Target, a KEOPS complex subunit from Candidatus Bathyarchaeota: MQAKIHLNYLNEKTAEAIAQAVSPDNFKTPPGLHISTVRVNNRVITEIECDGKLSTFTATIDDLLFSASTAEKTVRTVKKF

Starting antibody Fv: VH: QVQLQESGPGLVKPSETLSLTCTVSGFSVSSYKLHWVRQAPGKGLEWLGVITPRGNTYYNTPFTSRLTISVDTSKNQFSLKLSSVTAADTAVYYCAREVNLGELHWGQGTLVTVSS VL: EIVLTQSPDFQSVTPKEKVTITCRASQSDDGITHWYQQKPDQSPKLLIKHTSQLESGIPSRFSGSGSGTDFTLTINSLEAEDAATYYCQQYEDGRVTFGQGTKLEIK

This is the structural model for those sequences.
Amino acid sequence: MQAKIHLNYLNEKTAEAIAQAVSPDNFKTPPGLHISTVRVNNRVITEIECDGKLSTFTATIDDLLFSASTAEKTVRTVKKF
Amino acid sequence: QVQLQESGPGLVKPSETLSLTCTVSGFSVSSYKLHWVRQAPGKGLEWLGVITPRGNTYYNTPFTSRLTISVDTSKNQFSLKLSSVTAADTAVYYCAREVNLGELHWGQGTLVTVSS
Amino acid sequence: EIVLTQSPDFQSVTPKEKVTITCRASQSDDGITHWYQQKPDQSPKLLIKHTSQLESGIPSRFSGSGSGTDFTLTINSLEAEDAATYYCQQYEDGRVTFGQGTKLEIK
């Protein structure tokens, strides 16, 4: 099972902050799961390869999106200060 | 500290199998996508294929019938076999580690000459 | 199958000039572009990763940009040591493609 996830942002600084926050180095990955995240311009691109169960695959996608949403809220909070 | 070193015979006869090994240090072959790339003398870079941490392989289309890439995790090595070689297969062969989505870090390269 | 076409194939340049190398993909892609420098008898060396990000240890006179099918490597003030062959590369779905190369020489 494979997925490509593109997250688009208004500027490179936001995209870089999100890419760092959701980097695979910040997660424990179970066996059979391979995740890579990079920034390209204003986009954060994640590729996910999973040989395991569909439930592991979908949970990984959900965790990525949750981490991205959390990081987006943190970026907005810092800008208010 | 991260190193990739190609090794194998520098001369291979036509119709035989070209066999190379990449010995790595500073990382595990089971943790990264691993590539072979070649360069004929005076020519550009030609991607041959990749093996993933899970053992899946993707080969460049012209090589699908002749190319085998494999990993030996116990020796921390990965290998290239190219069957039925001709003079057109004379090249410097590079192994490379993929860090993030196509970002390649290269070995030193080894020249293989195909000649009678 | 993606074909990457670099321009120019060859350029003789004067030190301190600005040099621009282009890389065009044969079709609109979701691919990720990298740039390599190769000096004679050496392995390729990563310069620019992920379109525009400078690799650690690479001088700031190198920069990259682009999107869609058109990508550019720029050397803002050429140094003599920049005489080399430059390759663009795209990565997509586990596969790698290289441009044909651009050779820069110093006048």
């Amino acid at each position: 099972m494979q997925a490509k996830i593109h997250l688009n942002y208004l500027n490179e600084k936001t995209a870089e902050a999100i890419a760092q926050a959701v980097s695979p180095d910040n997660f424990k990955t179970p066996p059979g799961l391979h995740i890579s995240t990079v920034r390209v311009n204003n986009r954060v691109i994640t590729e996910i390869e999973c040989d395991g169960k569909l439930s592991t695959f979908t949970a990984t996608i959900d965790d990525l999106l949750f981490s991205a949403s959390t990081a987006e809220k943190t970026v907005r909070t810092v800008k208010k200060f | 500290q991260v190193q990739l070193q190609e090794s194998g015979p520098g001369l291979v006869k036509p119709s035989e199998t070209l066999s190379l090994t990449c010995t790595v240090s500073g990382f595990s072959v089971s943790s990264y996508k691993l590539h072979w790339v070649r360069q004929a003398p005076g020519k550009g870079l030609e991607w041959l294929g990749v093996i993933t941490p899970r053992g899946n392989t993707y080969y460049n289309t012209p090589f699908t019938s002749r190319l085998t890439i494999s990993v030996d995790t116990s020796k921390n090595q990965f290998s290239l076999k190219l069957s039925s070689v001709t003079a057109a297969d004379t090249a410097v062969y590079y192994c490379a580690r993929e860090v993030n989505l196509g970002e390649l870090h290269w070995g030193q390269g080894t020249l293989v000459t195909v000649s009678s | 199958e993606i074909v990457l076409t670099q321009s120019p194939d060859f350029q003789s340049v004067t030190p301190k000039e600005k040099v621009t190398i282009t890389c065009r993909a044969s079709q609109s892609d979701d691919g990720i572009t990298h740039w390599y420098q190769q000096k004679p008898d050496q392995s390729p060396k990563l310069l620019i990763k992920h379109t525009s990000q400078l690799e650690s240890g690479i001088p700031s006179r190198f920069s990259g940009s682009g999107s869609g099918t058109d990508f550019t490597l720029t050397i803002n003030s050429l140094e003599a040591e920049d005489a080399a062959t430059y390759y663009c590369q795209q990565y997509e779905d586990g596969r790698v493609t290289f441009g044909q190369g651009t050779k820069l020489e110093i006048k």

The prefixes H: and L: mark the antibody's heavy and light chains, and unprefixed residues belong to the target. Numbering is sequential along each chain. Every structure and effect on binding described here comes from calculation, not experiment.

The site lies mostly on beta strands, where hydrophobic Val38, Val40 and Ile45 adjoin charged Lys4, Glu47 and Glu49. Initially, H:Asn100, H:Leu101 and L:His50 rest against Val38, while L:Ile32 covers Val40 and Ile45. Salt bridges join H:Lys33 to Glu49, H:Arg54 to Asp51 and L:Asp93 to Lys4. This design is the first running best.

## Step 1

What does H:p.Pro53Leu + L:p.Asp93Glu do?

The pair is predicted to be harmless but no improvement, so it is not kept. In CDR-H2, leucine settles against His34, which proline only grazes. In CDR-L3, the longer glutamate loses the Lys4 salt bridge but eases a like-charge approach to Glu47, and L:Asp30 gains a backbone hydrogen bond with Lys4. Gains and losses may cancel.

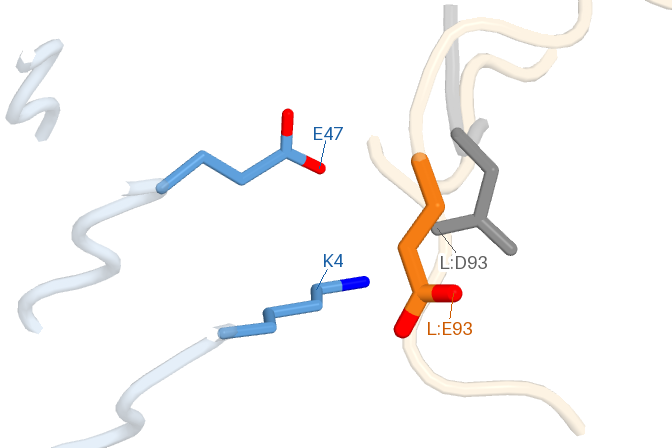
L:p.Asp93Glu with Lys4 and Glu47, showing the old side chain in gray, the new in orange and target residues in blue. In every panel, a dashed line is a polar contact in that particular model; the discussion ignores those that don't recur across predictions.

## Step 2

How does L:p.Ser52Leu + L:p.Gln53Glu fare in CDR-L2?

It is strongly disfavored by the calculation and dropped. Originally, L:Ser52 skims Arg39 and Asn41, while L:Gln53 lies against Arg39 and hydrogen-bonds to its backbone. The variant cannot be placed reliably. Glutamate lacks glutamine's hydrogen-bond donor, which may matter, but either mutation could be responsible.

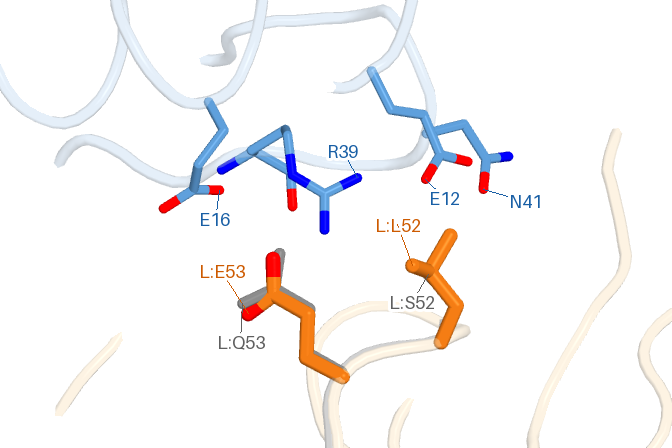
L:p.Ser52Leu + L:p.Gln53Glu overlaid on the earlier pose, with Glu12, Glu16, Arg39 and Asn41.

## Step 3

What follows from two aromatic replacements, H:p.Lys33Phe + L:p.Gln53Tyr?

The variant greatly underperforms in silico and is discarded. Phenylalanine in CDR-H1 cannot reproduce lysine's salt bridge to Glu49, and tyrosine puts a bulky ring where glutamine meets Arg39. With no trustworthy model of the complex, the new contacts are unknown.

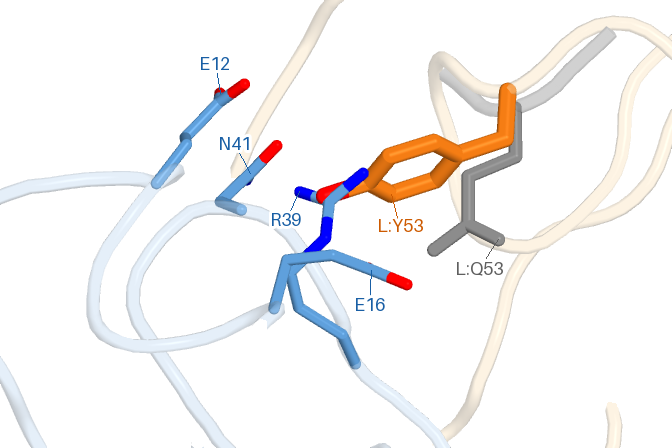
L:p.Gln53Tyr overlaid on the earlier pose, with Glu12, Glu16, Arg39 and Asn41.

## Step 4

How does L:p.His50Phe + L:p.Gln53Asp compare with the running best?

It is predicted to be very harmful, so the starting design stays. These CDR-L2 positions originally touch Val38 and Arg39. Phenylalanine removes histidine's polar atoms, and aspartate is shorter than glutamine and charged. Either might disturb the fit, but the variant's position on the target is uncertain.

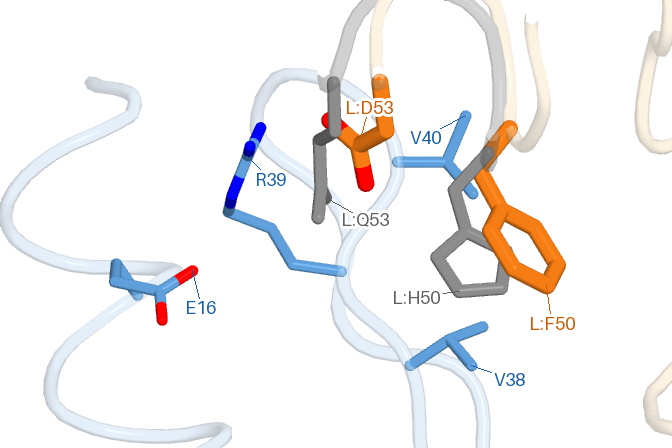
L:p.His50Phe + L:p.Gln53Asp with Glu16, Val38, Arg39 and Val40.

## Step 5

What happens with L:p.Gln53Glu + L:p.Glu55Asp?

The calculation disfavors it, though less severely than step 2, and it is set aside. Again no dependable binding geometry emerges. Since L:Glu55, also in CDR-L2, has no lasting target contact, suspicion falls on replacing the glutamine that bonds to Arg39.

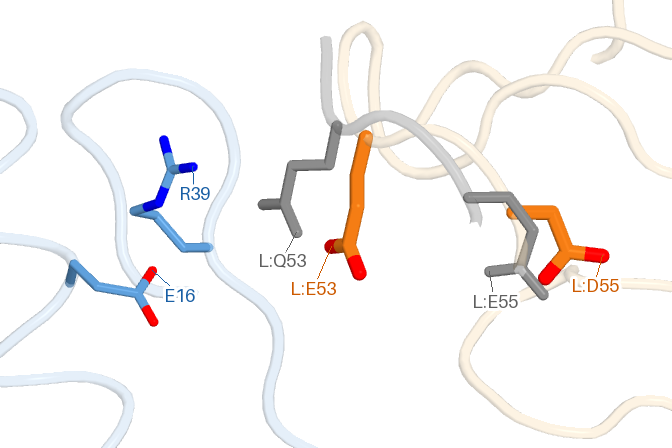
L:p.Gln53Glu + L:p.Glu55Asp with Glu16 and Arg39.

## Step 6

What is the effect of H:p.Ser31Asn + H:p.Leu101Met?

The pair is predicted to be helpful and gives a new running best. In CDR-H3, leucine contacts Ser36, Val38 and Glu47; methionine keeps these and adds Thr37, Ile45 and Thr46. The CDR-H1 mutation gives up a faint touch on His34, and L:Gln53 stops leaning on Arg39. Methionine's long, flexible chain spreading across the strands is the likelier cause, although it is not tested alone.

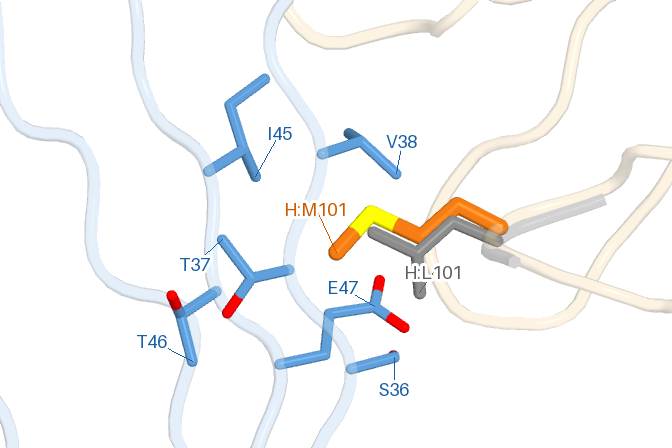
H:p.Leu101Met with Ser36, Thr37, Val38, Ile45, Thr46 and Glu47.

## Step 7

What does L:p.Thr51Val change?

It is essentially neutral in silico and is not adopted. Threonine in CDR-L2 only brushes Val40 and Asn41, whereas the similarly shaped, nonpolar valine nestles against Val40. That extra hydrophobic contact apparently adds little.

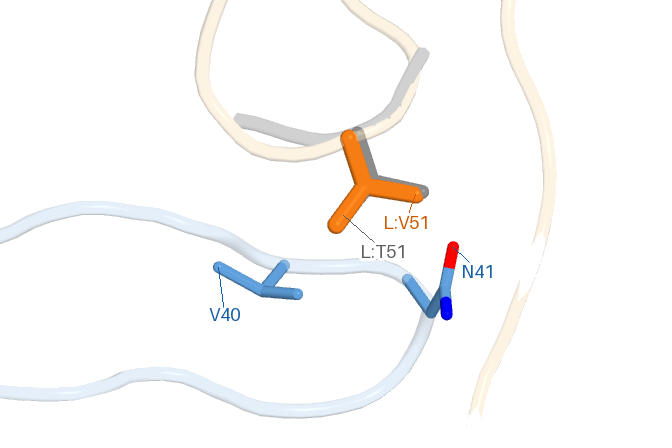
L:p.Thr51Val with Val40 and Asn41.

## Step 8

Where does H:p.Asn100Tyr + L:p.Asp29Tyr lead?

This variant underperforms in silico and is left behind. In the running best, H:Asn100 of CDR-H3 touches Val38 and hydrogen-bonds to the Thr37 backbone. Tyrosine lies against Ser36 and Val38 but lacks that bond, perhaps a poor trade. The CDR-L1 position has no stable target contact before or after, though an indirect effect remains possible.

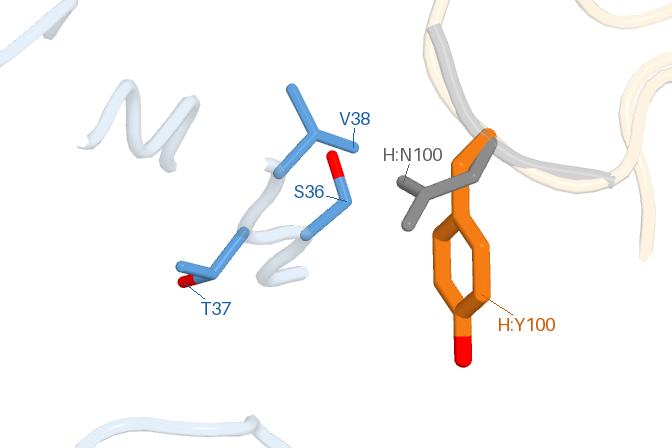
H:p.Asn100Tyr with Ser36, Thr37 and Val38.

## Step 9

How does the design respond to H:p.Met101Ile + L:p.His50Glu?

The calculation heavily disfavors the pair, and neither is kept. No reliable arrangement of the complex is found. Branched isoleucine may lack methionine's reach across the strands, while glutamate would bring a charge beside nonpolar Val38.

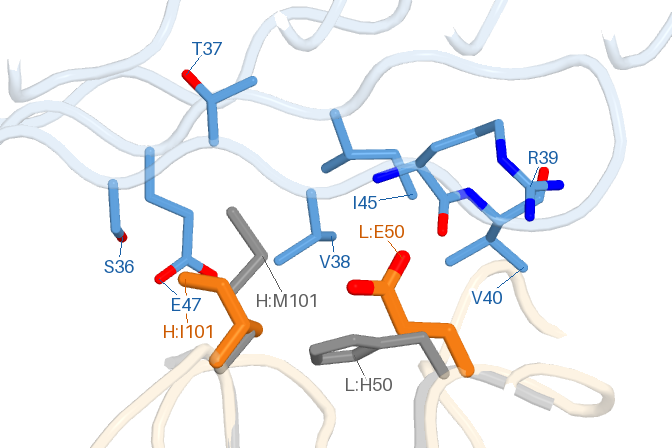
H:p.Met101Ile + L:p.His50Glu overlaid on the earlier pose, with Ser36 through Val40, Ile45 and Glu47.

## Step 10

What about L:p.His50Val alone?

It is predicted to be very harmful and is rejected. Histidine rests on Val38, but with valine the antibody has no well-defined placement. Hydrophobicity alone seems insufficient here, perhaps because a short, beta-branched side chain cannot span the gap.

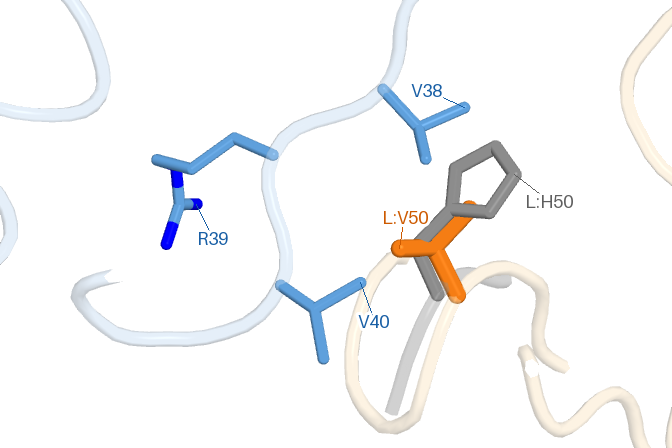
L:p.His50Val with Val38, Arg39 and Val40.

## Step 11

What comes of H:p.Pro53Asn + H:p.Met101Phe?

The pair is disfavored by the calculation, so the running best stands. Phenylalanine retains most of methionine's partners but misses Thr46, and L:Tyr91 no longer presses against Glu47. The CDR-H2 asparagine only grazes His34 and Glu49. A rigid ring may follow this surface less well than methionine, although removing proline could also contribute.

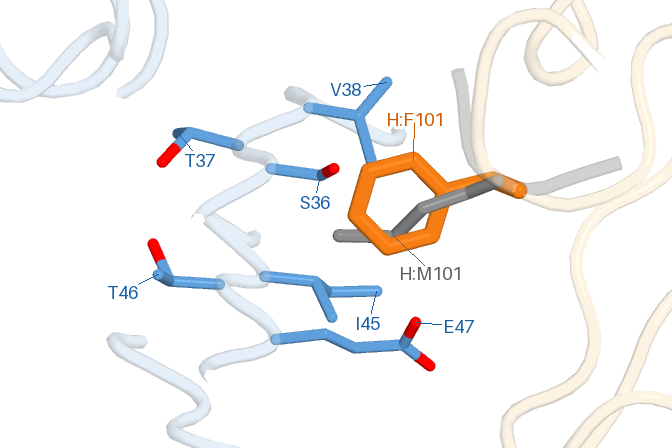
H:p.Met101Phe with Ser36, Thr37, Val38, Ile45, Thr46 and Glu47.

## Step 12

How does L:p.Tyr91Asn in CDR-L3 turn out?

It is predicted to be harmless, with no clear gain, and is not carried forward. Tyrosine's hydrogen bond and packing with Glu47 disappear, and H:Met101 leaves Thr37. L:Asp93 loses both its Lys4 salt bridge and its unfavorable closeness to Glu47. Meanwhile L:Asp30 gains a salt bridge to Lys4 and a backbone hydrogen bond with Arg43, which may compensate.

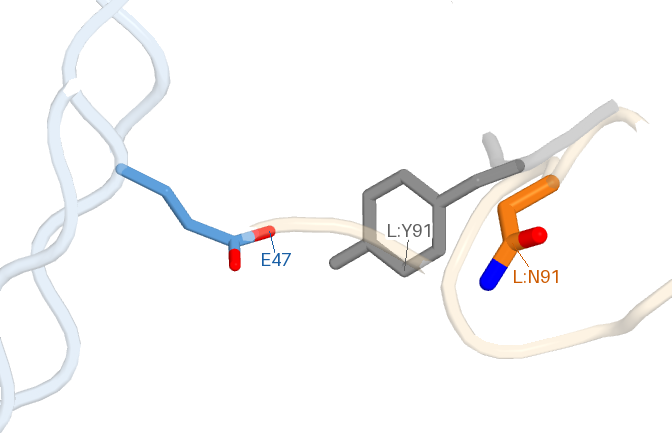
L:p.Tyr91Asn with Glu47.

## Step 13

What results from H:p.Arg54Leu in CDR-H2?

It outperforms the running best in silico and replaces it. Arginine lies against Asp51 and forms a salt bridge with it; leucine instead fits against Gly32, Glu49, Cys50 and Asp51. H:Thr52 now touches and hydrogen-bonds to Glu49, and H:Pro53 meets His34, while H:Lys33 loses its Glu49 bridge. A snugger loop appears to outweigh the ion pairs, whose value water can weaken.

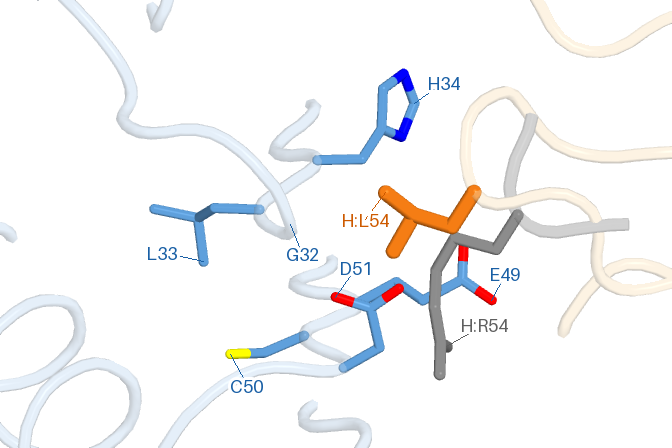
H:p.Arg54Leu with Gly32, Leu33, His34, Glu49, Cys50 and Asp51.

## Step 14

What does L:p.Asp29Gly do in CDR-L1?

The calculation favors it, and it joins the running best. Neither residue holds a steady contact with the target. However, neighboring L:Asp30 gains packing against Lys4, a hydrogen bond to His6 and a backbone hydrogen bond with Arg43, while L:Ile32 leaves Val40. Glycine's flexibility, or the removal of a charge, may let the loop settle differently.

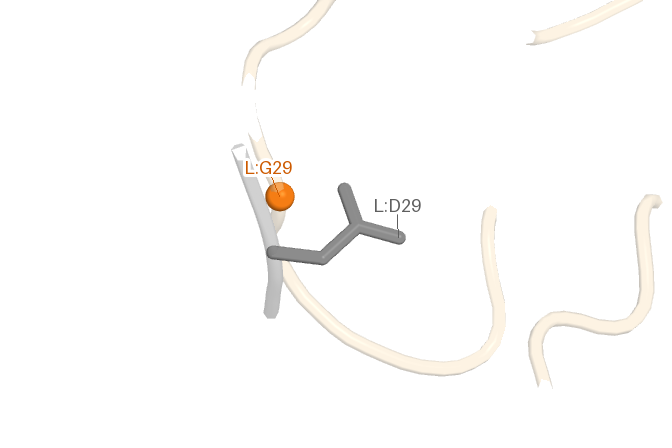
L:p.Asp29Gly, with no target residue near enough to be drawn.

## Step 15

How does L:p.His50Leu + L:p.Gly94Tyr fare?

Together they are predicted to be helpful, and both are kept. Leucine preserves the Val38 contact and reaches Val40, consistent with its being longer than valine. In CDR-L3, tyrosine lies against Gln2 and Glu47, where glycine makes no stable contact. H:Asn100 and H:Met101 lose their Thr37 contacts, and L:Asp30 sheds a like-charge approach to Glu47. Either mutation, or both, could supply the gain.

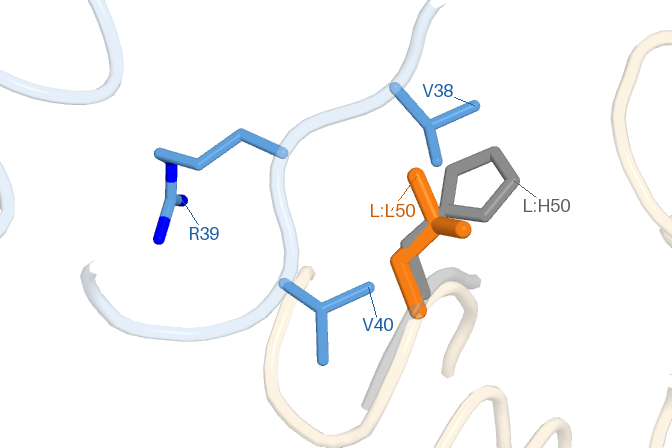
L:p.His50Leu with Val38, Arg39 and Val40.

## The resulting design

The overall best comes from step 15: VH: QVQLQESGPGLVKPSETLSLTCTVSGFSVSNYKLHWVRQAPGKGLEWLGVITPLGNTYYNTPFTSRLTISVDTSKNQFSLKLSSVTAADTAVYYCAREVNMGELHWGQGTLVTVSS VL: EIVLTQSPDFQSVTPKEKVTITCRASQSGDGITHWYQQKPDQSPKLLIKLTSQLESGIPSRFSGSGSGTDFTLTINSLEAEDAATYYCQQYEDYRVTFGQGTKLEIK

It carries H:p.Ser31Asn + H:p.Arg54Leu + H:p.Leu101Met + L:p.Asp29Gly + L:p.His50Leu + L:p.Gly94Tyr. It far outperforms the start in silico, with a confidently modelled interface.

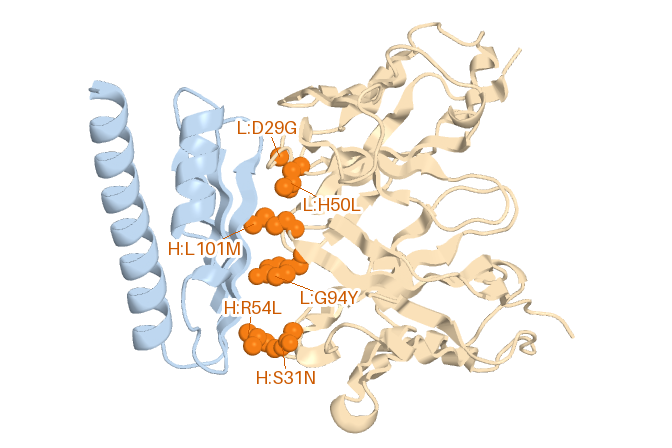
The final complex, with the target pale blue, the binder pale orange and side chains that differ from the start as orange spheres.

Against this target, the predictions favor nonpolar side chains with enough reach: flexible H:Met101 across Val38 and Ile45, L:Leu50 on Val38 and Val40, and H:Leu54 beside Gly32 and Cys50. Only the last is supported by a mutation made alone.

Around these, the favored design places amides at H:Asn100, bonding to Ser36, and L:Gln53, bonding to the Arg39 backbone. Acidic L:Asp30, L:Glu92 and L:Asp93 surround Lys4, with L:Gly29 apparently helping indirectly. H:Lys33, L:Tyr91 and L:Tyr94 meet Glu47, though L:Tyr91 appears replaceable in step 12, and H:Thr52 and H:Asn56 hydrogen-bond to Glu49.

The predictions argue most clearly against valine at L:50. With less certainty, since these mutations come in pairs, they also discourage replacing L:Gln53, and using glutamate or phenylalanine at L:50, isoleucine or phenylalanine at H:101, tyrosine at H:100 or phenylalanine at H:33.